# Tuning a nanobody against a bacterial N-acetyltransferase domain

The target was a bacterial protein containing an N-acetyltransferase domain. The site was a largely helical surface, with an adjoining loop and the end of the chain at its edge.

Target sequence: MSDIEIRRATADDIPAIVAMLADDPLGARRESPDDPAPYLAAFERLDRDPQQRLVVAVRNGRTVGTLQLTVIPGLSRRGATRSIVEGVRIHSEERGGGLGTQLIEWAVEESRREGCALVQLTSDATRIDAHRFYERLGFEASHVGFKLPLI

Starting nanobody: QVQLQESGGGLVQAGGSLRLSCAASGTTVSTNVMGWYRQAPGKEREFVATILSSGSTRYADSVKGRFTISRDNAKNTVYLQMNSLKPEDTAVYYCAVITGRGYGPTNSYDYWGQGTQVTVSS

Folding the sequences together gives this model.
């Protein structure tokens, strides 16, 4: 398989990231790929925040994956830091080829480099294949997530 | 209080040019994502062009090569130079500050001007 480069996103990557977000069944209703300005404005906020790591995976000059890593300083547990992985997307042509593992392993190693005591994520409760994937990578489904919509 | 005032709209023949201006107060155009949008009668508002705080620009496919967004930081003003105008460009044009907070085209975190009419006759 050709090499994968994982690097921080730039503004030029935003259209490809948005396309991957919109290719998801839930994302197709939420995203507006024809209007880039809200995504670019959000990206500028993310890029200025040292606790935010929006990254892309690139193969042969094409953006084929993305994730967002957030590093969260905490006070509890004697000031432990943690990270959250969000927005994991794989280009449809790359699914099943191990890119998801590479992206998550990158996020775990980046979290170690940042001094995080743990890495956490949430997955839709109905996605059994995703749950098995994360468990194979060492994640434990030890907590319940609660969401309250504010809109 | 953020205010955006568009000007420069009008009636022009196809093939002609117009320059729209958006004077901003209560915010700094050079530190924000500024955008131009347009809305034709009976249609949804659509993205036209944006300029990032870095100065980098992006355009809708329908206007690439014909429209240019720019800014004058000393005047705190954003421009849209519209060349090779077509009847399909007829719309109300809006200047916006896009904050990257909230979501949806009507979210309360973005700021919008009142719009300026552009009419392109064939």
């Amino acid at each position: 398989m050709s090499d994968i480069e994982i690097r921080r996103a730039t503004a030029d990557d935003i259209p490809a990231i948005v396309a991957m977000l919109a290719d998801d069944p839930l994302g197709a209703r939420r995203e507006s790929p024809d209007d880039p300005a809200p995504y670019l404005a959000a990206f500028e906020r993310l890029d200025r925040d040292p606790q935010q790591r929006l990254v892309v995976a690139v193969r042969n000059g094409r953006t084929v994956g993305t994730l967002q890593l957030t590093v969260i300083p905490g006070l509890s547990r004697r000031g432990a830091t943690r990270s959250i992985v969000e927005g994991v997307r794989i280009h449809s042509e790359e699914r099943g080829g191990g890119l998801g593992t590479q992206l998550i392993e990158w996020a775990v190693e980046e979290s170690r480099r940042e001094g995080c005591a743990l890495v956490q994520l949430t997955s839709d409760a109905t996605r059994i294949d995703a749950h098995r994937f994360y468990e194979r990578l060492g994640f434990e489904a030890s907590h319940v997530g609660f969401k309250l919509p504010l809109i | 209080q953020v205010q955006l005032q568009e000007s420069g709209g009008g009636l022009v023949q196809a093939g002609g040019s117009l320059r729209l201006s958006c004077a901003a107060s209560g915010t700094t155009v050079s530190t924000n994502v500024m955008g131009w949008y347009r809305q034709a009668p009976g249609k949804e508002r659509e993205f036209v062009a944006t300029i990032l705080s870095s100065g980098s620009t992006r355009y809708a496919d329908s206007v690439k090569g014909r429209f240019t967004i720019s800014r004058d930081n000393a005047k705190n003003t954003v421009y849209l130079q519209m060349n090779s105008l077509k009847p399909e460009d007829t719309a109300v044009y809006y200047c916006a500050v896009i904050t990257g907070r909230g979501y949806g085209p009507t979210n309360s975190y973005d700021y919008w001007g009142q719009g300026t009419q552009v009419t392109v006759s064939s």

All structures and binding outcomes here were computed, and none was measured. Residues were numbered sequentially along each chain, without an antibody numbering scheme.

In the starting model, the nanobody's binding loops (CDRs) gathered around the target helix spanning Pro36 to Arg45, while its framework residues Tyr37 and Phe47 met target Asp35. Each mutant was built on and compared with the working design, the best sequence found up to that point.

## Along the central helix

The first mutant carried p.Ile98Gly in CDR3, where isoleucine had rested against target Ala37, Pro38 and Ala41. Against this mutant, the working design was predicted to remain by far the better binder. No reliable binding arrangement emerged. Glycine has no side chain, so it probably left a hydrophobic gap and loosened the loop.

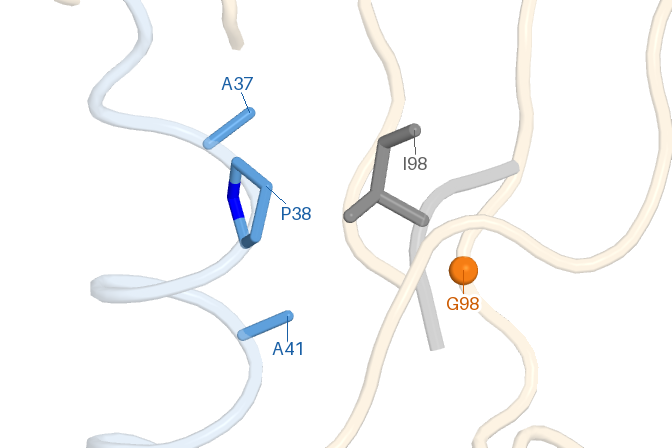
The p.Ile98Gly mutant laid onto the earlier pose beside target Ala37, Pro38 and Ala41, with the old side chain in gray, the new residue in orange and the target in blue. In every panel, a dashed line is a polar contact in that particular model; the text counts only contacts that most of the models share.

Next came p.Leu52Ile in CDR2, replacing a leucine that touched target Leu40 and Glu44. With it installed, the nanobody was modelled as a superior binder and became the working design. Ile52 kept the contact with target Leu40 but left Glu44, and nanobody Val33 gained one with target Ala37. Isoleucine matches leucine in size but branches nearer the backbone, a shape that may have seated the loops better on the helix.

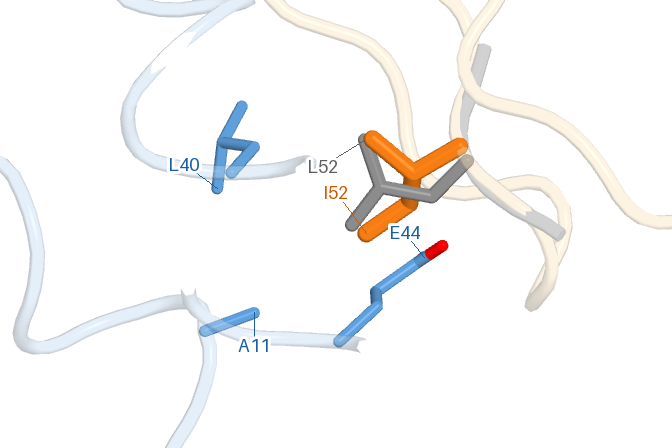
The p.Leu52Ile mutation with target Ala11, Leu40 and Glu44.

Two CDR3 mutations followed, p.Ile98Val and p.Tyr103Trp. Ile98 lay against target Ala37 and Pro38, while Tyr103 only grazed target Arg29 and Arg30. Predicted binding for the pair was far worse than that of the working design, and both were dropped. Val98 kept the same partners, Trp103 met target Ile151, and nanobody Arg58 picked up target Leu40. These contacts did not explain the decline.

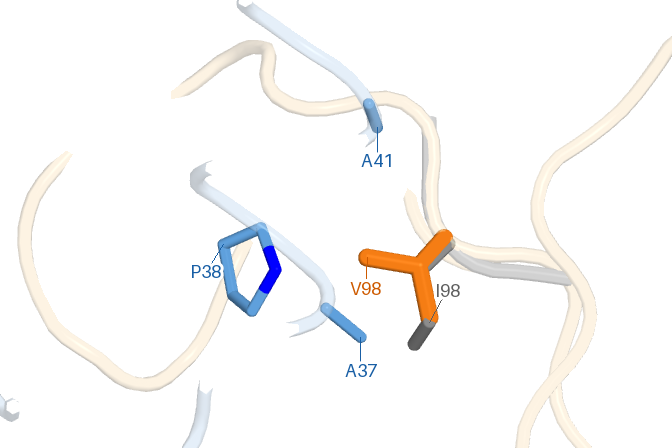
The p.Ile98Val mutation with target Ala37, Pro38 and Ala41.

## The patch around target Ala11 and Leu40

Another mutant joined p.Arg58Phe in CDR2 with p.Pro105Lys in CDR3. Arg58 had formed a salt bridge with target Asp12 and a hydrogen bond to the backbone of target Ala11, whereas Pro105 had no lasting contact. Once these mutations went ahead, the working design was outperformed in the predictions, so both were carried forward.

Phe58 spread across target Ala11, Asp12, Pro15 and Leu40, Lys105 found no steady partner, and nanobody Thr99 gained a backbone hydrogen bond to target Arg45. Covering this mostly nonpolar patch may have been worth more than a salt bridge competing with water, although neither mutation was tested alone.

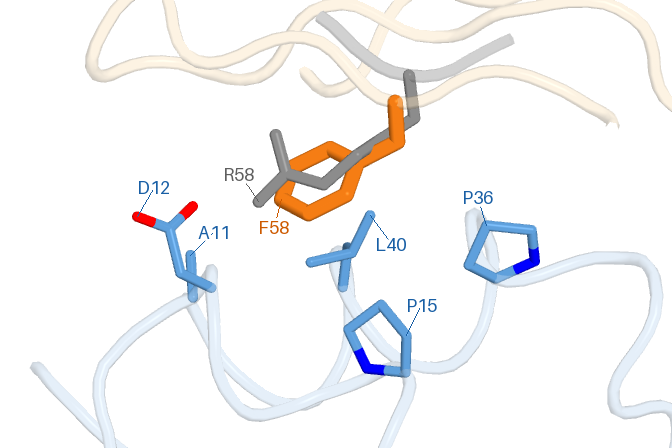
The p.Arg58Phe mutation with target Ala11, Asp12, Pro15, Pro36 and Leu40.

The mutations p.Ile52Phe and p.Tyr103Asp changed an isoleucine resting on target Leu40 and a tyrosine that now brushed target Ile151. With both in place, the nanobody was computed to be a much inferior binder and was set aside. Phe52 reached target Ala11, Leu40, Phe43 and Glu44, and Asp103 lay against target Ile151. However, nanobody Ser53 lost its backbone hydrogen bond to target Glu44, and nanobody Arg101 came off target Arg45. The larger ring may have gained contacts at its neighbours' expense, though the new negative charge could also have contributed.

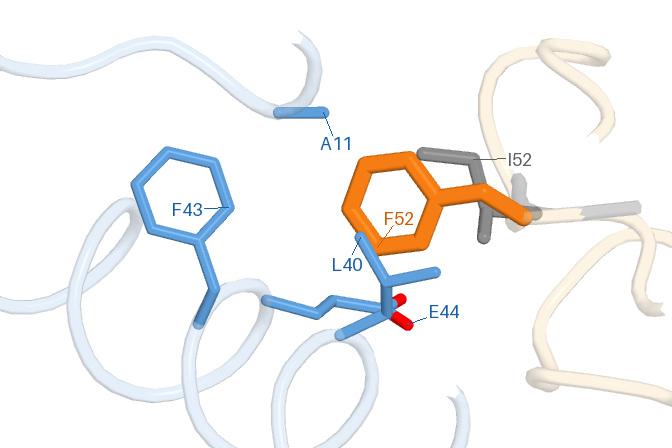
The p.Ile52Phe mutation with target Ala11, Leu40, Phe43 and Glu44.

## The helix face and the target's C-terminus

A CDR3 mutant combined p.Ile98Val, p.Thr99Ile and p.Gly104Ser. Ile98 had contacted target Ala37 and Pro38, Thr99 had its backbone hydrogen bond to target Arg45, and Gly104 had no regular partner. Predicted binding for the trio was better than that of the working design, and all three were kept.

Val98 and Ile99 preserved the earlier interactions, and Ser104 lightly touched target Arg30. A better-shaped loop was one possible explanation, but no single mutation could be credited. Valine at 98 had now appeared in both a loss and a gain, suggesting that its companions mattered.

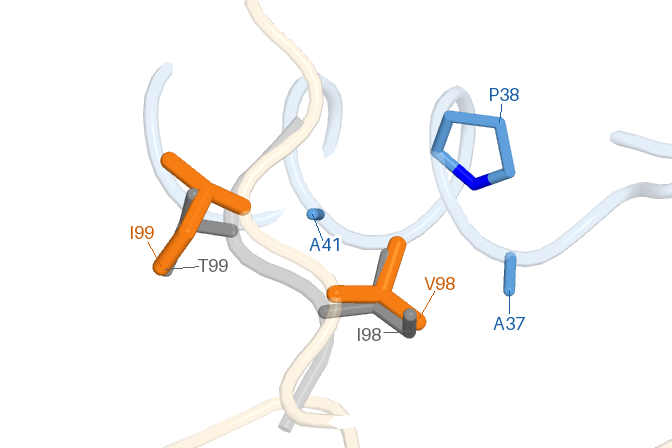
The p.Ile98Val and p.Thr99Ile mutations with target Ala37, Pro38 and Ala41.

Then p.Val33Phe in CDR1 was paired with p.Val98Tyr. Both valines touched target Ala37, with Val33 also reaching target Ala41 and Val98 target Pro38. If these mutations went ahead, the working design was expected to be much the better binder, so it stayed. The mutant could not be placed on the target with confidence. Two aromatic rings were probably too bulky for so close an approach to the helix.

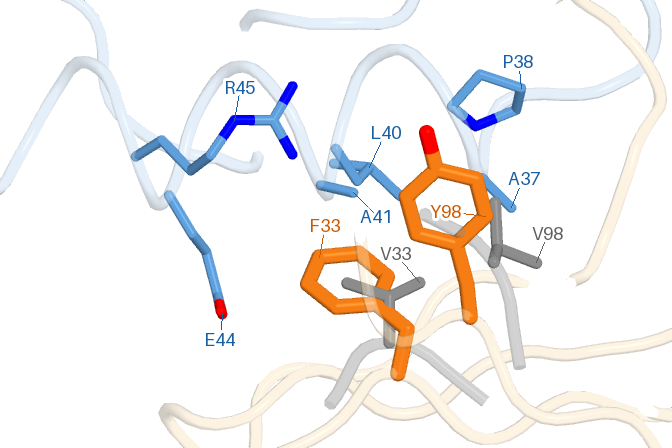
The p.Val33Phe and p.Val98Tyr mutations with target Ala37, Pro38, Leu40 and Ala41.

The single mutation p.Tyr103Ala removed a ring that by now leaned on target Ile151. With alanine installed, the nanobody was predicted to be a roughly equivalent binder, and the working design kept its tyrosine. Ala103 scarcely reached target Ile151, which suggested that this contact contributed little.

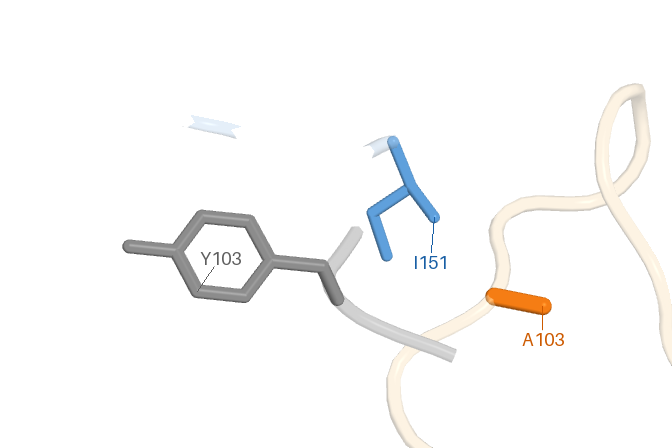
The p.Tyr103Ala mutation beside target Ile151, with the earlier nanobody laid onto the new pose.

In CDR2, p.Thr50Tyr and p.Ile52His replaced residues that sat against target Ala37 and Leu40, respectively. Computed binding for this mutant fell far below that of the working design, and it was discarded. The modelling yielded no dependable complex. Tyrosine may have crowded the helix, while the more polar histidine may have been a poor partner for leucine.

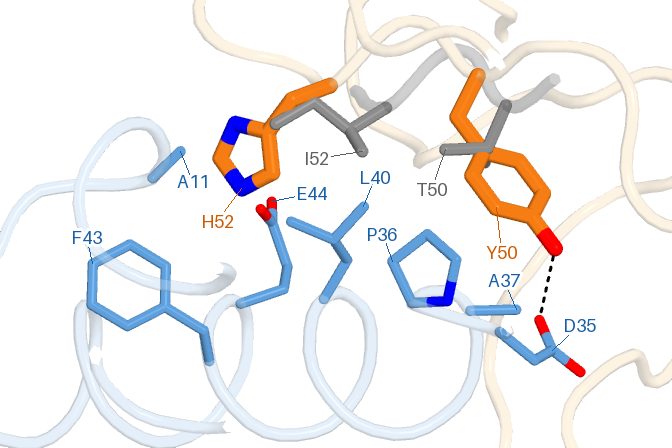
The p.Thr50Tyr and p.Ile52His mutations with target residues including Asp35, Ala37, Leu40 and Glu44.

## Around target Pro38, Glu44 and Arg45

The CDR3 pair p.Gly100Tyr and p.Tyr103Ile altered a glycine that skimmed target Pro38 and the tyrosine on target Ile151. So equipped, the nanobody was modelled as a far inferior binder, and neither mutation was kept. Tyr100 made no sustained contact, Ile103 stayed on target Ile151, and nanobody Ile52 gained target Glu44. Nanobody Ile99 lost its backbone hydrogen bond to target Arg45, and nanobody Arg101 was no longer near that arginine. Separating like charges would ordinarily help, so disturbance of the loop probably outweighed any relief.

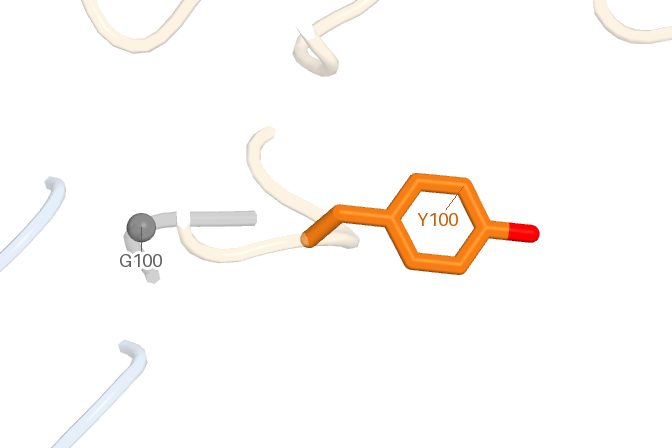
The p.Gly100Tyr mutation, with the earlier nanobody laid onto the new pose and no target residue near enough to draw.

Next, p.Val33Leu and p.Gly100Ser enlarged the valine on target Ala37 and Ala41 and the glycine beside target Pro38. Had they gone ahead, the predictions would have strongly favored the old working design, so it was retained. The nanobody shifted on the target. Leu33 touched target Ala37, Leu40 and Ala41, Ser100 grazed target Arg45, and Ile52 reached target Glu44. Meanwhile, nanobody Thr50 lost target Ala37, and Val98 lost both target Ala37 and Pro38. Even modest added bulk seemed able to lever these residues off the helix.

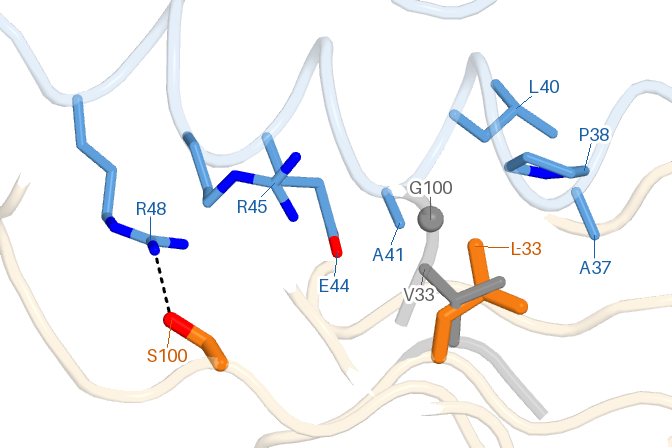
The p.Val33Leu and p.Gly100Ser mutations with target Ala37, Pro38, Leu40, Ala41 and Arg45.

Another mutant carried p.Thr50Asn, p.Ser53Asn and p.Ile99Val. Thr50 had touched target Ala37, Ser53 had hydrogen-bonded to target Glu44 through backbone and side chain, and Ile99 had its backbone bond to target Arg45. Expected binding for the three together was far worse than that of the working design, which stood. No trustworthy pose was found. Asparagine is also polar, but its different reach may have spoiled the geometry at position 50 or 53.

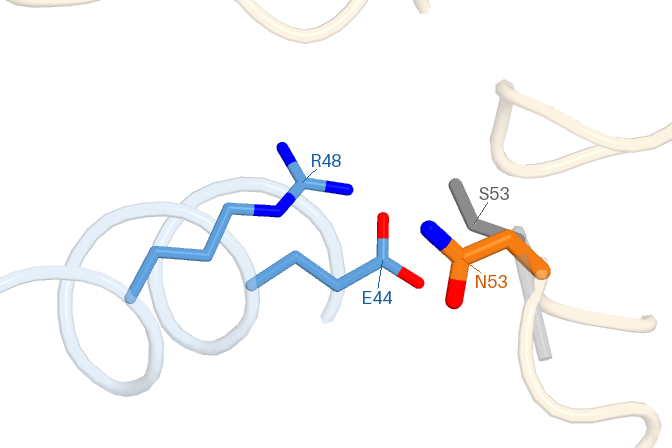
The p.Ser53Asn mutation with target Glu44 and Arg48.

## The charged rim and the nonpolar centre

In CDR3, p.Gly100Pro, p.Lys105Ala and p.Tyr109Phe came together. Gly100 and Tyr109 had made glancing contact with target Pro38 and Ile151, respectively. Lys105, unengaged when introduced, now hydrogen-bonded to the backbones of target Ala28 and Glu31 and lay along target Arg29, Arg30 and Glu31. With these mutations installed, the nanobody was predicted to be an inferior binder and was not kept.

Pro100 met target Ala41, Ala42 and Arg45, but Ala105 and Phe109 held no steady contacts. Target Arg45 again lost its bond with nanobody Ile99 and its proximity to nanobody Arg101. The missing hydrogen bonds plausibly cost more than proline's packing returned.

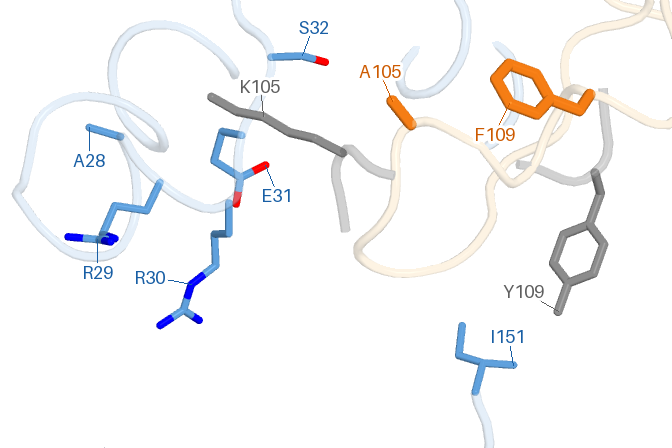
The p.Lys105Ala and p.Tyr109Phe mutations with target Ala28 through Ser32 and Ile151.

The mutations p.Val98Asp, p.Ile99Val and p.Tyr103Glu replaced the valine on target Ala37 and Pro38, the isoleucine bonded to target Arg45, and the tyrosine on target Ile151. Against this mutant, the working design was computed to be far the better binder, and it stayed unchanged. The mutant had no convincing placement. Burying aspartate against nonpolar residues was a likely penalty, though the other mutations could not be cleared.

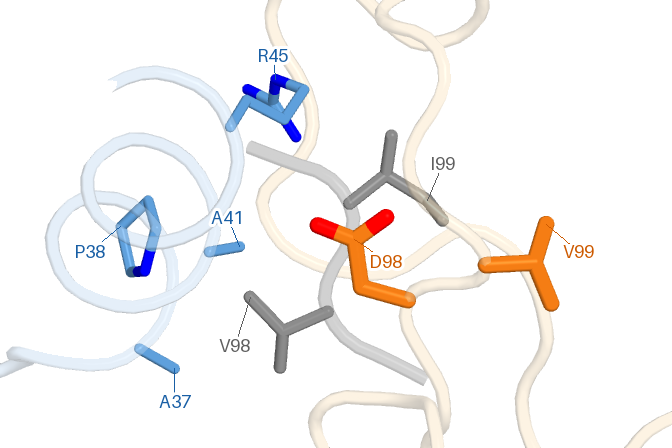
The p.Val98Asp and p.Ile99Val mutations with target Ala37, Pro38, Ala41 and Arg45.

In CDR2, p.Ile52Lys, p.Ser54Arg and p.Phe58Lys introduced positive charges. Ile52 had touched target Leu40, Ser54 had just reached target Glu44, and Phe58 had covered target Ala11, Asp12, Pro15 and Leu40. With all three installed, the nanobody was predicted to be a greatly inferior binder and was rejected. Its position on the target was left uncertain. The nearby acidic residues apparently could not compensate for lost hydrophobic cover over target Leu40.

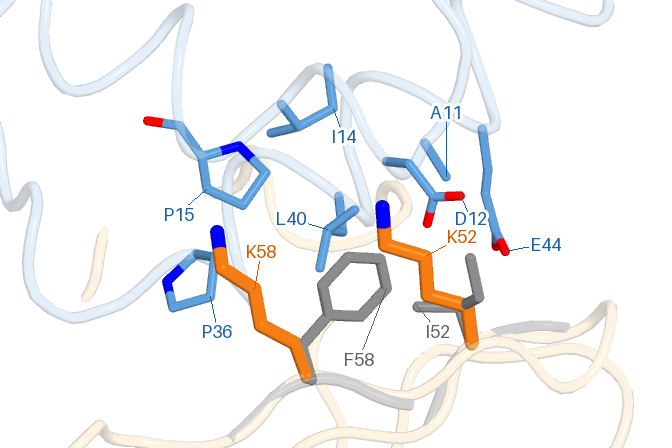
The p.Ile52Lys and p.Phe58Lys mutations laid onto the earlier pose, with target Ala11, Asp12, Pro15, Leu40 and Glu44.

## The whole interface

The best design carried p.Leu52Ile, p.Arg58Phe, p.Ile98Val, p.Thr99Ile, p.Gly104Ser and p.Pro105Lys. It had a confidently modelled interface and was predicted to bind far better than the starting nanobody.

Final sequence: QVQLQESGGGLVQAGGSLRLSCAASGTTVSTNVMGWYRQAPGKEREFVATIISSGSTFYADSVKGRFTISRDNAKNTVYLQMNSLKPEDTAVYYCAVVIGRGYSKTNSYDYWGQGTQVTVSS

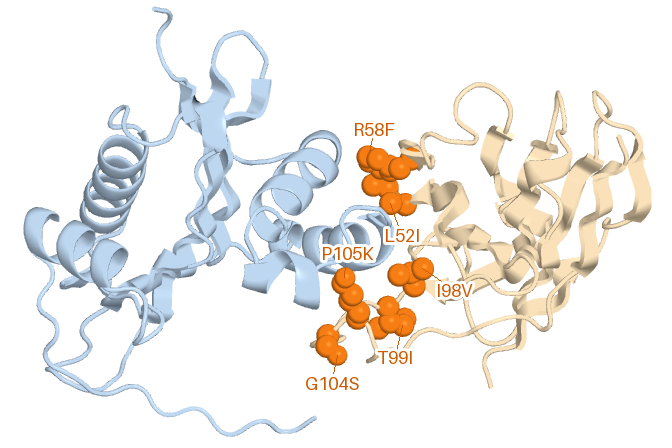
The final complex, with the target in pale blue, the nanobody in pale orange and side chains that differ from the start as orange spheres.

The predictions favored compact side chains facing target Ala37, Pro38 and Ala41: nanobody Val33, Thr50 and valine or isoleucine at 98. Beside these, they favored hydrophobic cover for target Leu40, from branched Ile52 and aromatic Phe58. Hydrogen bonds surrounded this centre, linking nanobody Tyr37 to target Asp35, Ser53 to target Glu44, the backbone at 99 to target Arg45, and Lys105 to the target backbone at Ala28 and Glu31. Nanobody Phe47 covered target Asp35 and Pro36 but, like Tyr37, was never varied. The ring at nanobody position 103 appeared dispensable.

The predictions disfavored glycine at nanobody position 98, along with mutants that added bulk at 33, 50, 52 or 98, put charge at 52 or 98, or replaced Gly100. Apart from glycine at 98, these warnings came from combined mutations, so they applied less certainly to any one position.